# Antibody Fv design against toxin CcdB

The target, toxin CcdB from Desulfuromonadia: MAQFDVYENADPESRTVIPFLLDVQHDLHQKLATRTVIPLVPIFSTDMEIKKLCPRFKVMGQDVAMSTPEMAGYPVCDLGIKVMSLTEDRTEILGAIDFLLSGF

The starting Fv: VH: QVQLQESGAEVMKPGASVKISCKATGYIDTKSAMEWVKQRPGHGLEWIGEINLSTGKAYYNEKFKGKATFTADTSSNTAYMQLSSLTSEDSAVYYCARRYGGPDYWGQGTTLTVSS VL: DIELTQSPATLSVTPGDSVSLSCRASQSIFGALHWYQQKSHESPRLLIKYATVLESGIPSRFSGSGSGTDFTLSINSVETEDFGMYFCQQRAGTQGTFGGGTKLEIK

All structures and changes in binding described here come from computation, not experiment. Numbering runs sequentially along each chain, without an antibody scheme.

The site spans loops, strands and helical residues of CcdB. Initially, heavy-chain Arg99 forms a salt bridge with target Glu8, while both it and light-chain Arg91 lie near the like charge of target Arg15. Light-chain Phe30 rests on target Pro19, Pro42, Gln62 and Val64, and light-chain Lys49, Tyr50 and Val53 gather around target Met60. Each candidate is compared with the parent sequence, the best design up to that point.

## 1. Heavy-chain Tyr100Phe and light-chain Gly31Ser

Heavy-chain Tyr100 grazes target Ile81, and light-chain Gly31 grazes target Gln62. The candidate ranks far worse and is dropped. No reliable pose emerges, and such faint original contacts do not explain the loss.

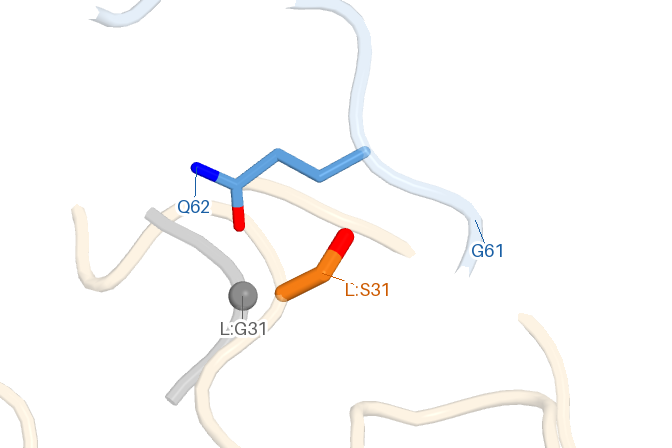
Light-chain Gly31Ser beside target Gly61 and Gln62, with the old side chain gray, the new one orange and target residues blue. Each close-up shows one of several predicted models, with close polar atoms joined by dashes; only those that persist from model to model count as bonds in the text.

## 2. Light-chain Tyr50Arg and Gly93Leu

Light-chain Tyr50 hydrogen-bonds to target Glu8 and lies against Phe20 and Met60; light-chain Gly93 skims target Pro12, Arg15 and Thr16. The modelled interface deteriorates sharply, so the parent sequence stays. The pose is uncertain. Arginine may suit the hydrophobic patch poorly, or leucine may crowd the target loop.

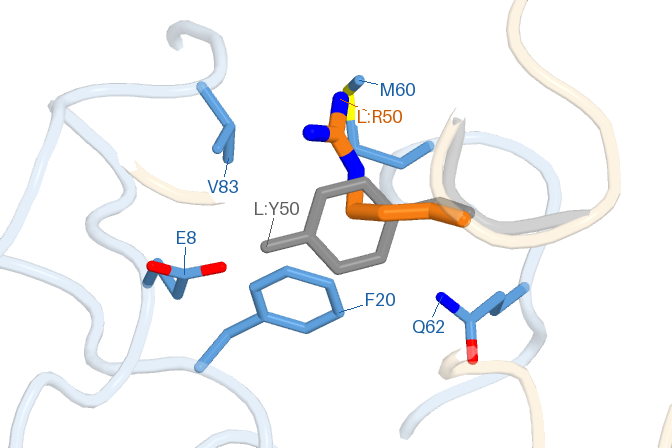
Light-chain Tyr50Arg, overlaid on the parent pose, with target Glu8, Phe20, Met60, Gln62 and Val83.

## 3. Heavy-chain Tyr59Leu and light-chain Gly93Trp

Heavy-chain Tyr59 rests on target Pro12, which light-chain Gly93 also brushes. This pair ranks worse and is set aside. It yields no dependable pose. Two bulky replacements for light-chain Gly93 have now lost ground, suggesting limited room, though neither is tested alone.

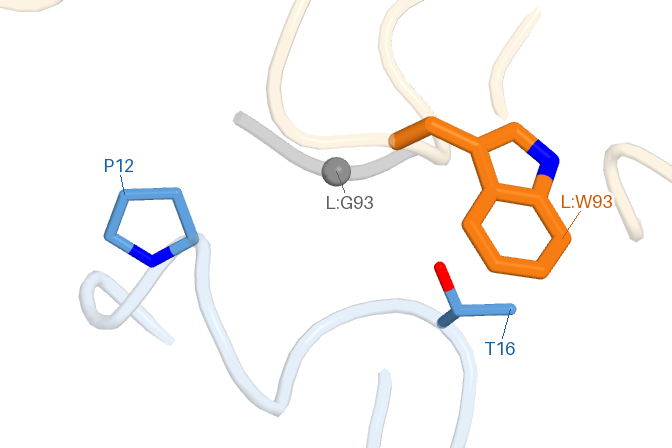
Light-chain Gly93Trp, overlaid on the parent pose, near target Pro12 and Thr16.

## 4. Heavy-chain Tyr59Ile and light-chain Val53Gly

Heavy-chain Tyr59 covers target Pro12, and light-chain Val53 meets target Met60. The modelled interface deteriorates, and neither edit is kept. The complex cannot be placed with confidence. Losing either a flat ring against proline or a nonpolar neighbour for methionine could be responsible.

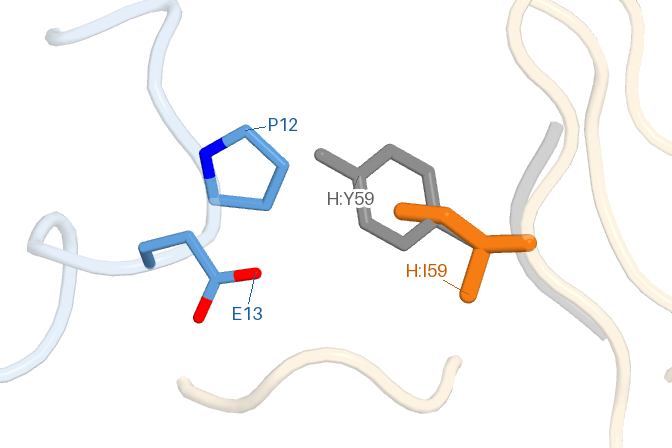
Heavy-chain Tyr59Ile, overlaid on the parent pose, beside target Pro12 and Glu13.

## 5. Light-chain Gly96Tyr

Light-chain Gly96, in CDR-L3, makes no consistent contact with the target. With tyrosine there, the modelled interface improves, and this becomes the parent sequence.

The tyrosine lies against target Arg15 and hydrogen-bonds to it. Target Arg15 also gains a salt bridge with heavy-chain Glu50 and no longer sits close to heavy-chain Arg99 or light-chain Arg91. The likely benefit is a friendlier setting for its positive charge, with an aromatic ring and an acid replacing like-charged neighbours.

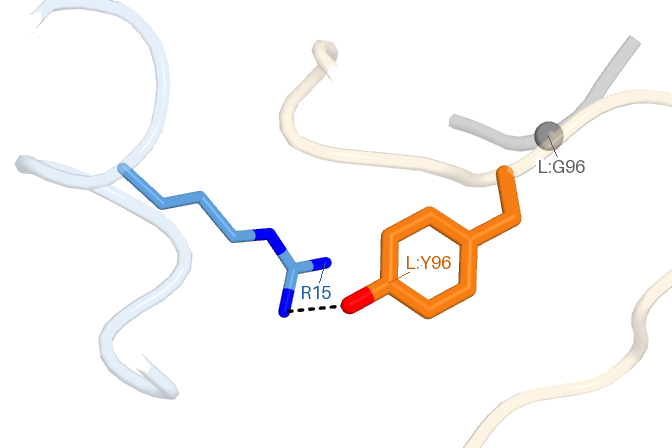
Light-chain Gly96Tyr with target Arg15.

## 6. Heavy-chain Arg99Asn

Heavy-chain Arg99, in CDR-H3, pairs with target Glu8 and now leans on Ile81. Asparagine ranks far worse and is discarded. No trustworthy pose results. A short, neutral side chain cannot form the salt bridge, which probably helps anchor the Fv.

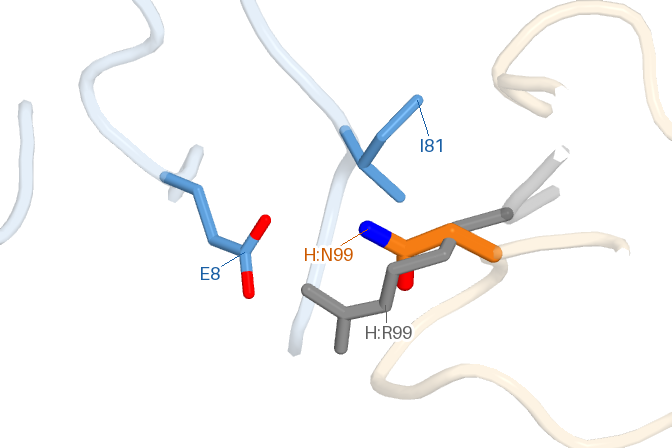
Heavy-chain Arg99Asn with target Glu8 and Ile81.

## 7. Light-chain Phe30Val and Ala92Gly

Light-chain Phe30 now sits on target Pro42 and Phe44, while light-chain Ala92 lightly touches target Arg15 and Thr16. The modelled interface deteriorates greatly, leaving the parent sequence in place. The pose is unresolved. Both edits remove nonpolar surface, and glycine may also loosen CDR-L3.

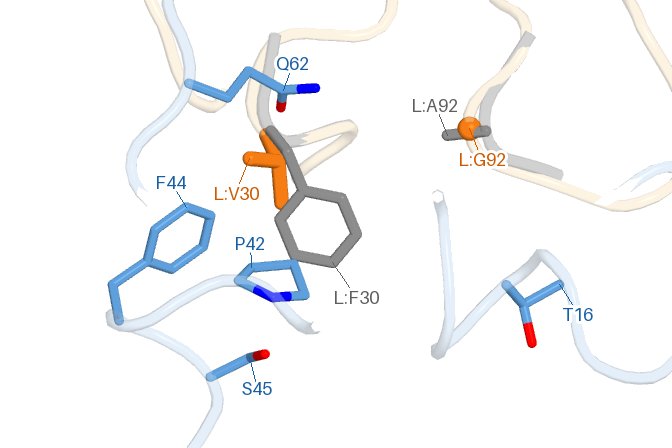
Light-chain Phe30Val and Ala92Gly, overlaid on the parent pose, with target Thr16, Pro42, Phe44, Ser45 and Gln62.

## 8. Light-chain Ala32Leu and Arg91His

Light-chain Ala32 only brushes target Gln62, and light-chain Arg91 has no stable target contact. Together the edits rank better, and both enter the parent sequence.

The leucine packs against target Arg15, to which the histidine's backbone hydrogen-bonds. Heavy-chain Lys31 and Gly101 gain backbone-to-backbone hydrogen bonds with target Lys82, and that binder lysine also meets target Tyr7. Losses include the heavy-chain Glu50 salt bridge and the heavy-chain Tyr59 contact with target Pro12. Added packing and less positive charge plausibly suit target Arg15, but the two edits cannot be separated.

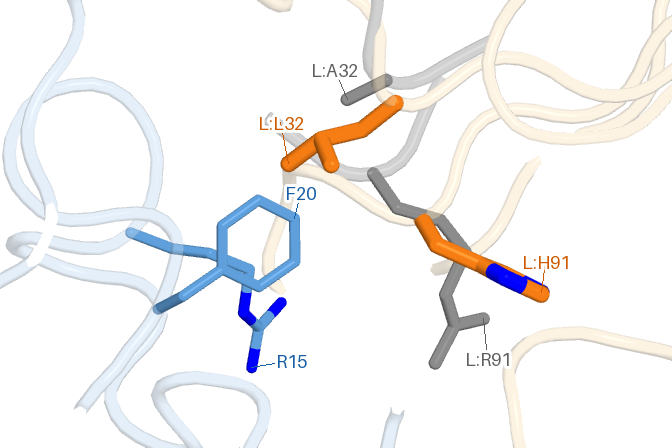
Light-chain Ala32Leu and Arg91His with target Arg15 and Phe20.

## 9. Heavy-chain Arg99Gly and Gly101Pro

Heavy-chain Arg99 holds target Glu8 and Ile81, while heavy-chain Gly101 bonds to the backbone of target Lys82. The candidate ranks far worse and goes no further. The salt bridge disappears, as do both backbone bonds to target Lys82. Proline lacks an amide hydrogen and may reshape CDR-H3, although losing the arginine is already costly in candidate 6.

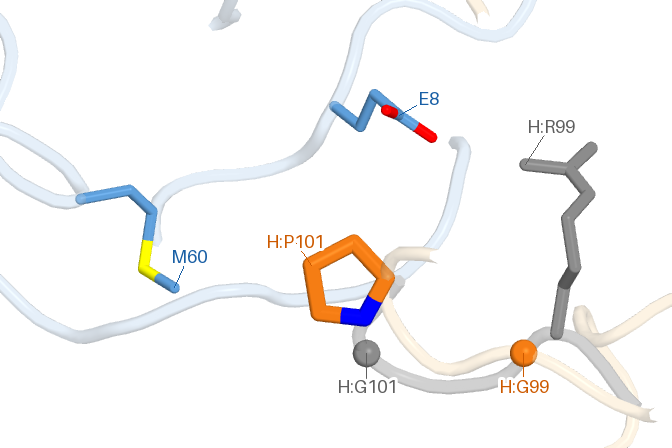
Heavy-chain Arg99Gly and Gly101Pro near target Glu8 and Met60, with the parent binder overlaid on the new pose.

## 10. Heavy-chain Lys31Ile and light-chain Gly31Thr

Heavy-chain Lys31 lies against target Tyr7 and Lys82, bonding to the latter's backbone; light-chain Gly31 grazes target Gln62. The modelled interface deteriorates, so both edits are dropped.

The isoleucine touches target Met1, Tyr7, Ile81 and Lys82 but lacks the backbone bond. The threonine presses on target Gln62, which loses its hydrogen bond from the light-chain Tyr50 backbone. Extra packing apparently does not repay these polar contacts.

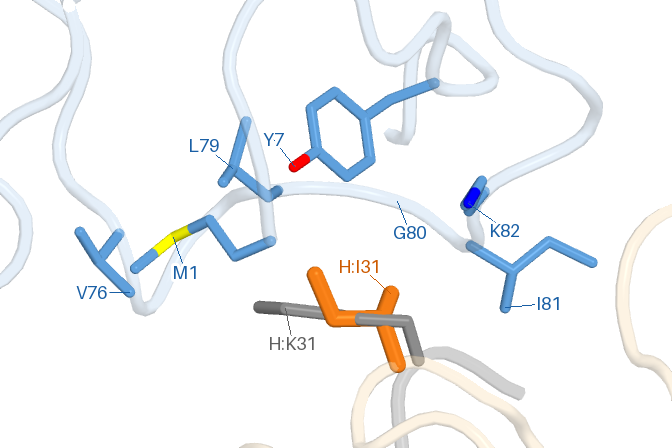
Heavy-chain Lys31Ile among target Met1, Tyr7, Val76 and Leu79 through Lys82.

## 11. Light-chain Ser28Asp and Ala51Ser

Light-chain Ser28 and Ala51 make glancing contact with target Thr16 and Gln62, respectively. The result ranks worse, and the parent sequence stands. The aspartate still skims target Thr16, while the serine has no lasting contact. These small differences leave the decline unexplained.

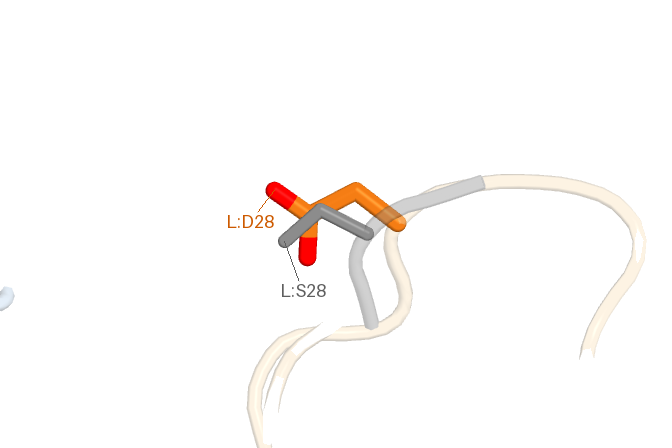
Light-chain Ser28Asp, with no target residue near enough to draw.

## 12. Light-chain Ala92Trp and Thr94Met

The light-chain Ala92 backbone hydrogen-bonds to target Arg15, and light-chain Thr94 rests on target Pro12. A steep deterioration of the modelled interface rules out this pair. The tryptophan meets target Thr16 but loses the hydrogen bond, and the methionine only skims target Pro12 and Glu13. The larger side chains may disturb the fit of CDR-L3.

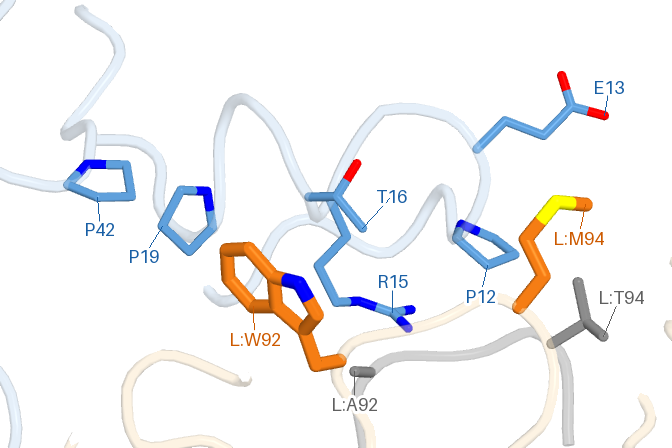
Light-chain Ala92Trp and Thr94Met with target Pro12, Glu13, Arg15, Thr16, Pro19 and Pro42.

## 13. Heavy-chain Tyr100Ile

Heavy-chain Tyr100 now lies against target Lys82. Isoleucine ranks worse and is not retained. It only grazes target Ile81 and Lys82, and heavy-chain Lys31 loses its backbone bond to the latter. Tyrosine's reach and polar ring probably suit the target lysine better.

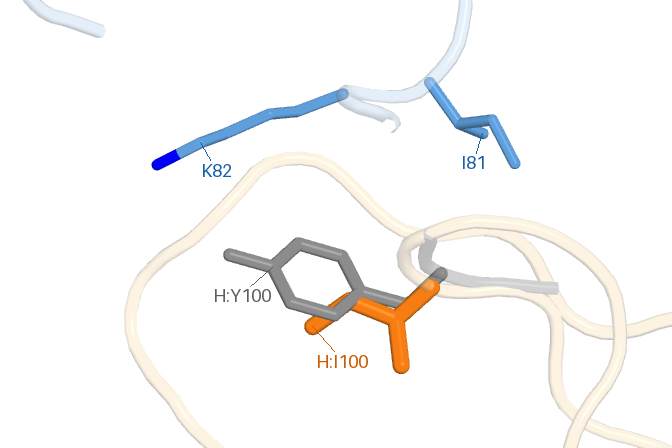
Heavy-chain Tyr100Ile beside target Ile81 and Lys82.

## 14. Light-chain Phe30Glu

In the parent sequence, light-chain Phe30 covers target Pro19, Pro42 and Gln62. The modelled interface deteriorates severely, and the edit is rejected.

The glutamate contacts target Thr16 instead. Backbone bonds also vanish from heavy-chain Gly101 to target Lys82 and from light-chain Tyr50 to target Gln62. The two target prolines appear to favor a broad nonpolar ring, consistent with the valine result in candidate 7.

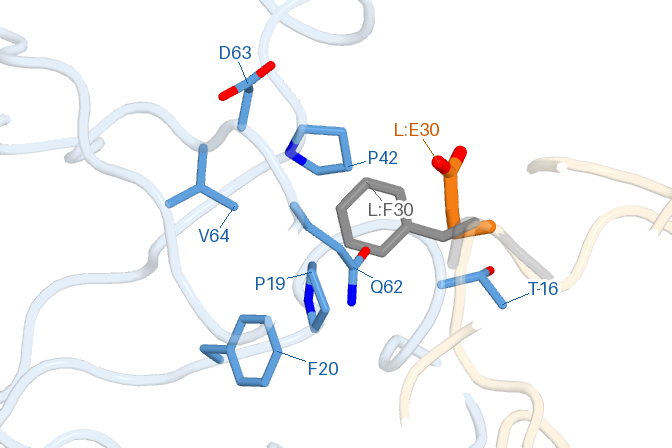
Light-chain Phe30Glu with target Thr16, Pro19, Phe20, Pro42 and Gln62 through Val64.

## 15. Heavy-chain Thr55Ser and Gly101Ala

Heavy-chain Thr55 touches target Cys77, and heavy-chain Gly101 bonds to the backbone of target Lys82. The candidate ranks worse, so the parent sequence is unchanged. The serine loses contact, while the alanine reaches target Val83 and both backbone bonds to Lys82 disappear. As with proline, a side chain at heavy-chain position 101 may prevent close approach, though both tests include another edit.

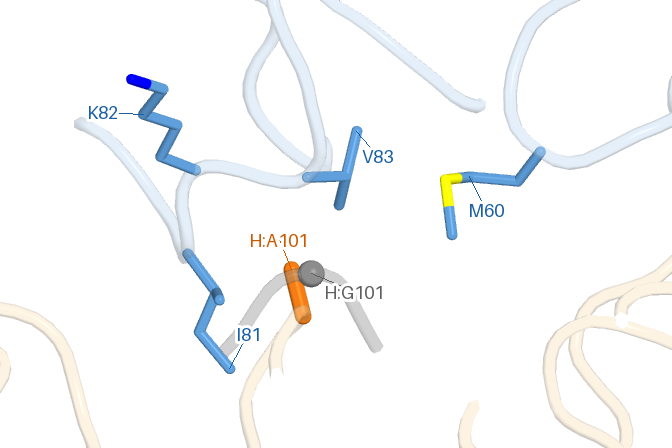
Heavy-chain Gly101Ala with target Met60, Ile81, Lys82 and Val83.

## 16. Heavy-chain Tyr100Phe and light-chain Ala92Val

Heavy-chain Tyr100 rests on target Lys82, and the light-chain Ala92 backbone bonds to target Arg15. This combination ranks far worse and is dropped. Both contacts survive, and the valine adds packing on target Thr16, but heavy-chain Gly101 loses its bond to target Lys82. The missing hydroxyl or the added branching could be at fault; the contacts hardly explain so large a decline.

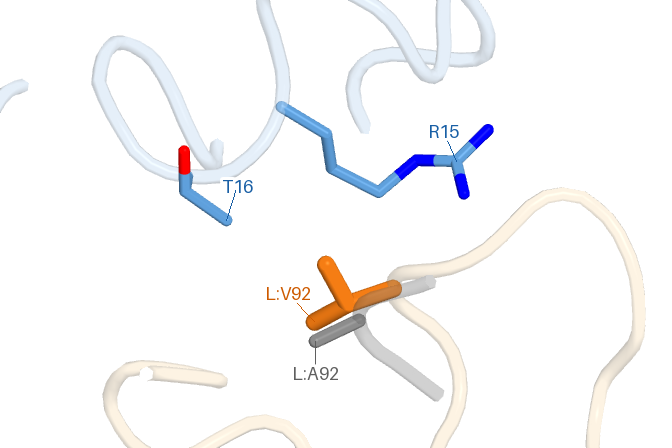
Light-chain Ala92Val beside target Arg15 and Thr16.

## 17. Heavy-chain Asn52Tyr and light-chain Thr94Glu

Heavy-chain Asn52 skims target Leu79 and Gly80, while light-chain Thr94 sits on target Pro12. The modelled interface improves, making this the new parent sequence.

The tyrosine settles on target Gly80, the glutamate keeps the Pro12 contact, and heavy-chain Lys31 gains packing on target Leu79. A ring can lie close to glycine's exposed backbone. The acid may also complement nearby target Arg15, although no salt bridge appears. Neither edit is tested alone.

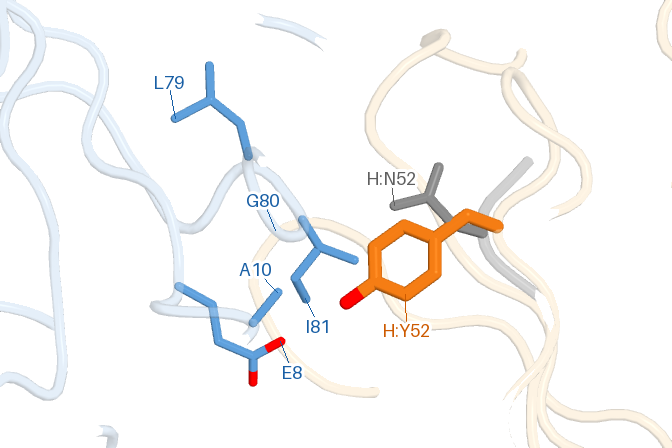
Heavy-chain Asn52Tyr with target Glu8, Ala10, Leu79, Gly80 and Ile81.

## 18. Light-chain Gly31Phe and Ala92Gly

Light-chain Gly31 brushes target Gln62, and light-chain Ala92 bonds through its backbone to target Arg15. The pair ranks far worse and is not carried forward.

The phenylalanine contacts target Pro19, Phe20 and Gln62, and the new glycine keeps the Arg15 bond. However, light-chain Phe30 and Tyr50 lose their contacts with target Gln62. As in candidate 10, a side chain at light-chain position 31 may displace its neighbours, though removing the alanine could also contribute.

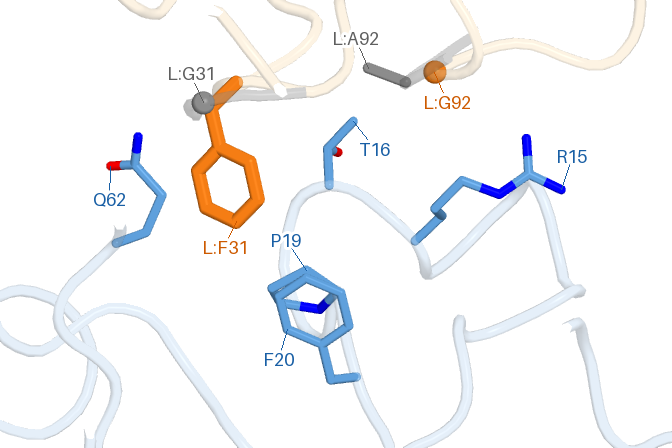
Light-chain Gly31Phe and Ala92Gly with target Arg15, Thr16, Pro19, Phe20 and Gln62.

## The final design

Candidate 17 is the best overall: VH: QVQLQESGAEVMKPGASVKISCKATGYIDTKSAMEWVKQRPGHGLEWIGEIYLSTGKAYYNEKFKGKATFTADTSSNTAYMQLSSLTSEDSAVYYCARRYGGPDYWGQGTTLTVSS VL: DIELTQSPATLSVTPGDSVSLSCRASQSIFGLLHWYQQKSHESPRLLIKYATVLESGIPSRFSGSGSGTDFTLSINSVETEDFGMYFCQQHAGEQYTFGGGTKLEIK

It carries heavy-chain Asn52Tyr and light-chain Ala32Leu, Arg91His, Thr94Glu and Gly96Tyr. It ranks far better than the starting Fv, with a confidently predicted interface. Light-chain His91 and Tyr96 are not among its steady target contacts, so any continuing contribution may be indirect.

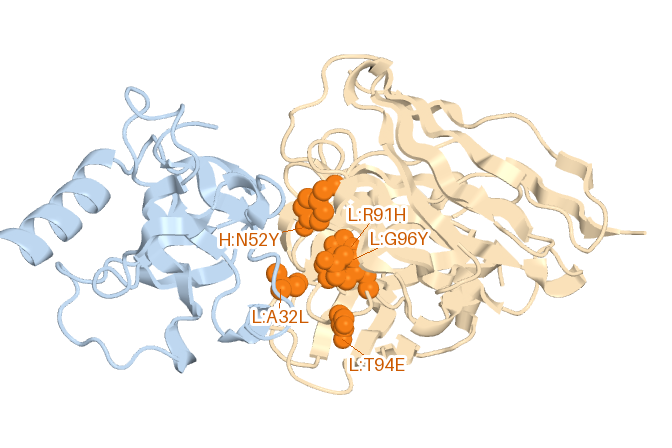
The final complex, with the target pale blue, the binder pale orange and side chains that differ from the start as orange spheres.

## What the predictions favor against CcdB

Single edits give the clearest guidance. The predictions favor heavy-chain Arg99 opposite target Glu8, an aromatic light-chain Phe30 over target Pro19 and Pro42, and heavy-chain Tyr100 against target Lys82. Around target Arg15, they favor light-chain Tyr96 and, as a pair, light-chain Leu32 and His91, which suggests offering packing while avoiding positive charge.

Paired edits support keeping light-chain Tyr50 and Val53 on the hydrophobic patch around target Met60, and heavy-chain Lys31 and Gly101 bonded to the target Lys82 backbone. Heavy-chain Tyr52 over target Gly80 is favored together with light-chain Glu94 at target Pro12.

Avoid adding bulk at light-chain Gly31 and Gly93 or heavy-chain Gly101, and keep light-chain Ala92, where both smaller and larger residues accompany large declines. These positions are only tested in pairs, but the recurring pattern is that extra packing does not raise predicted binding when backbone hydrogen bonds are lost with it.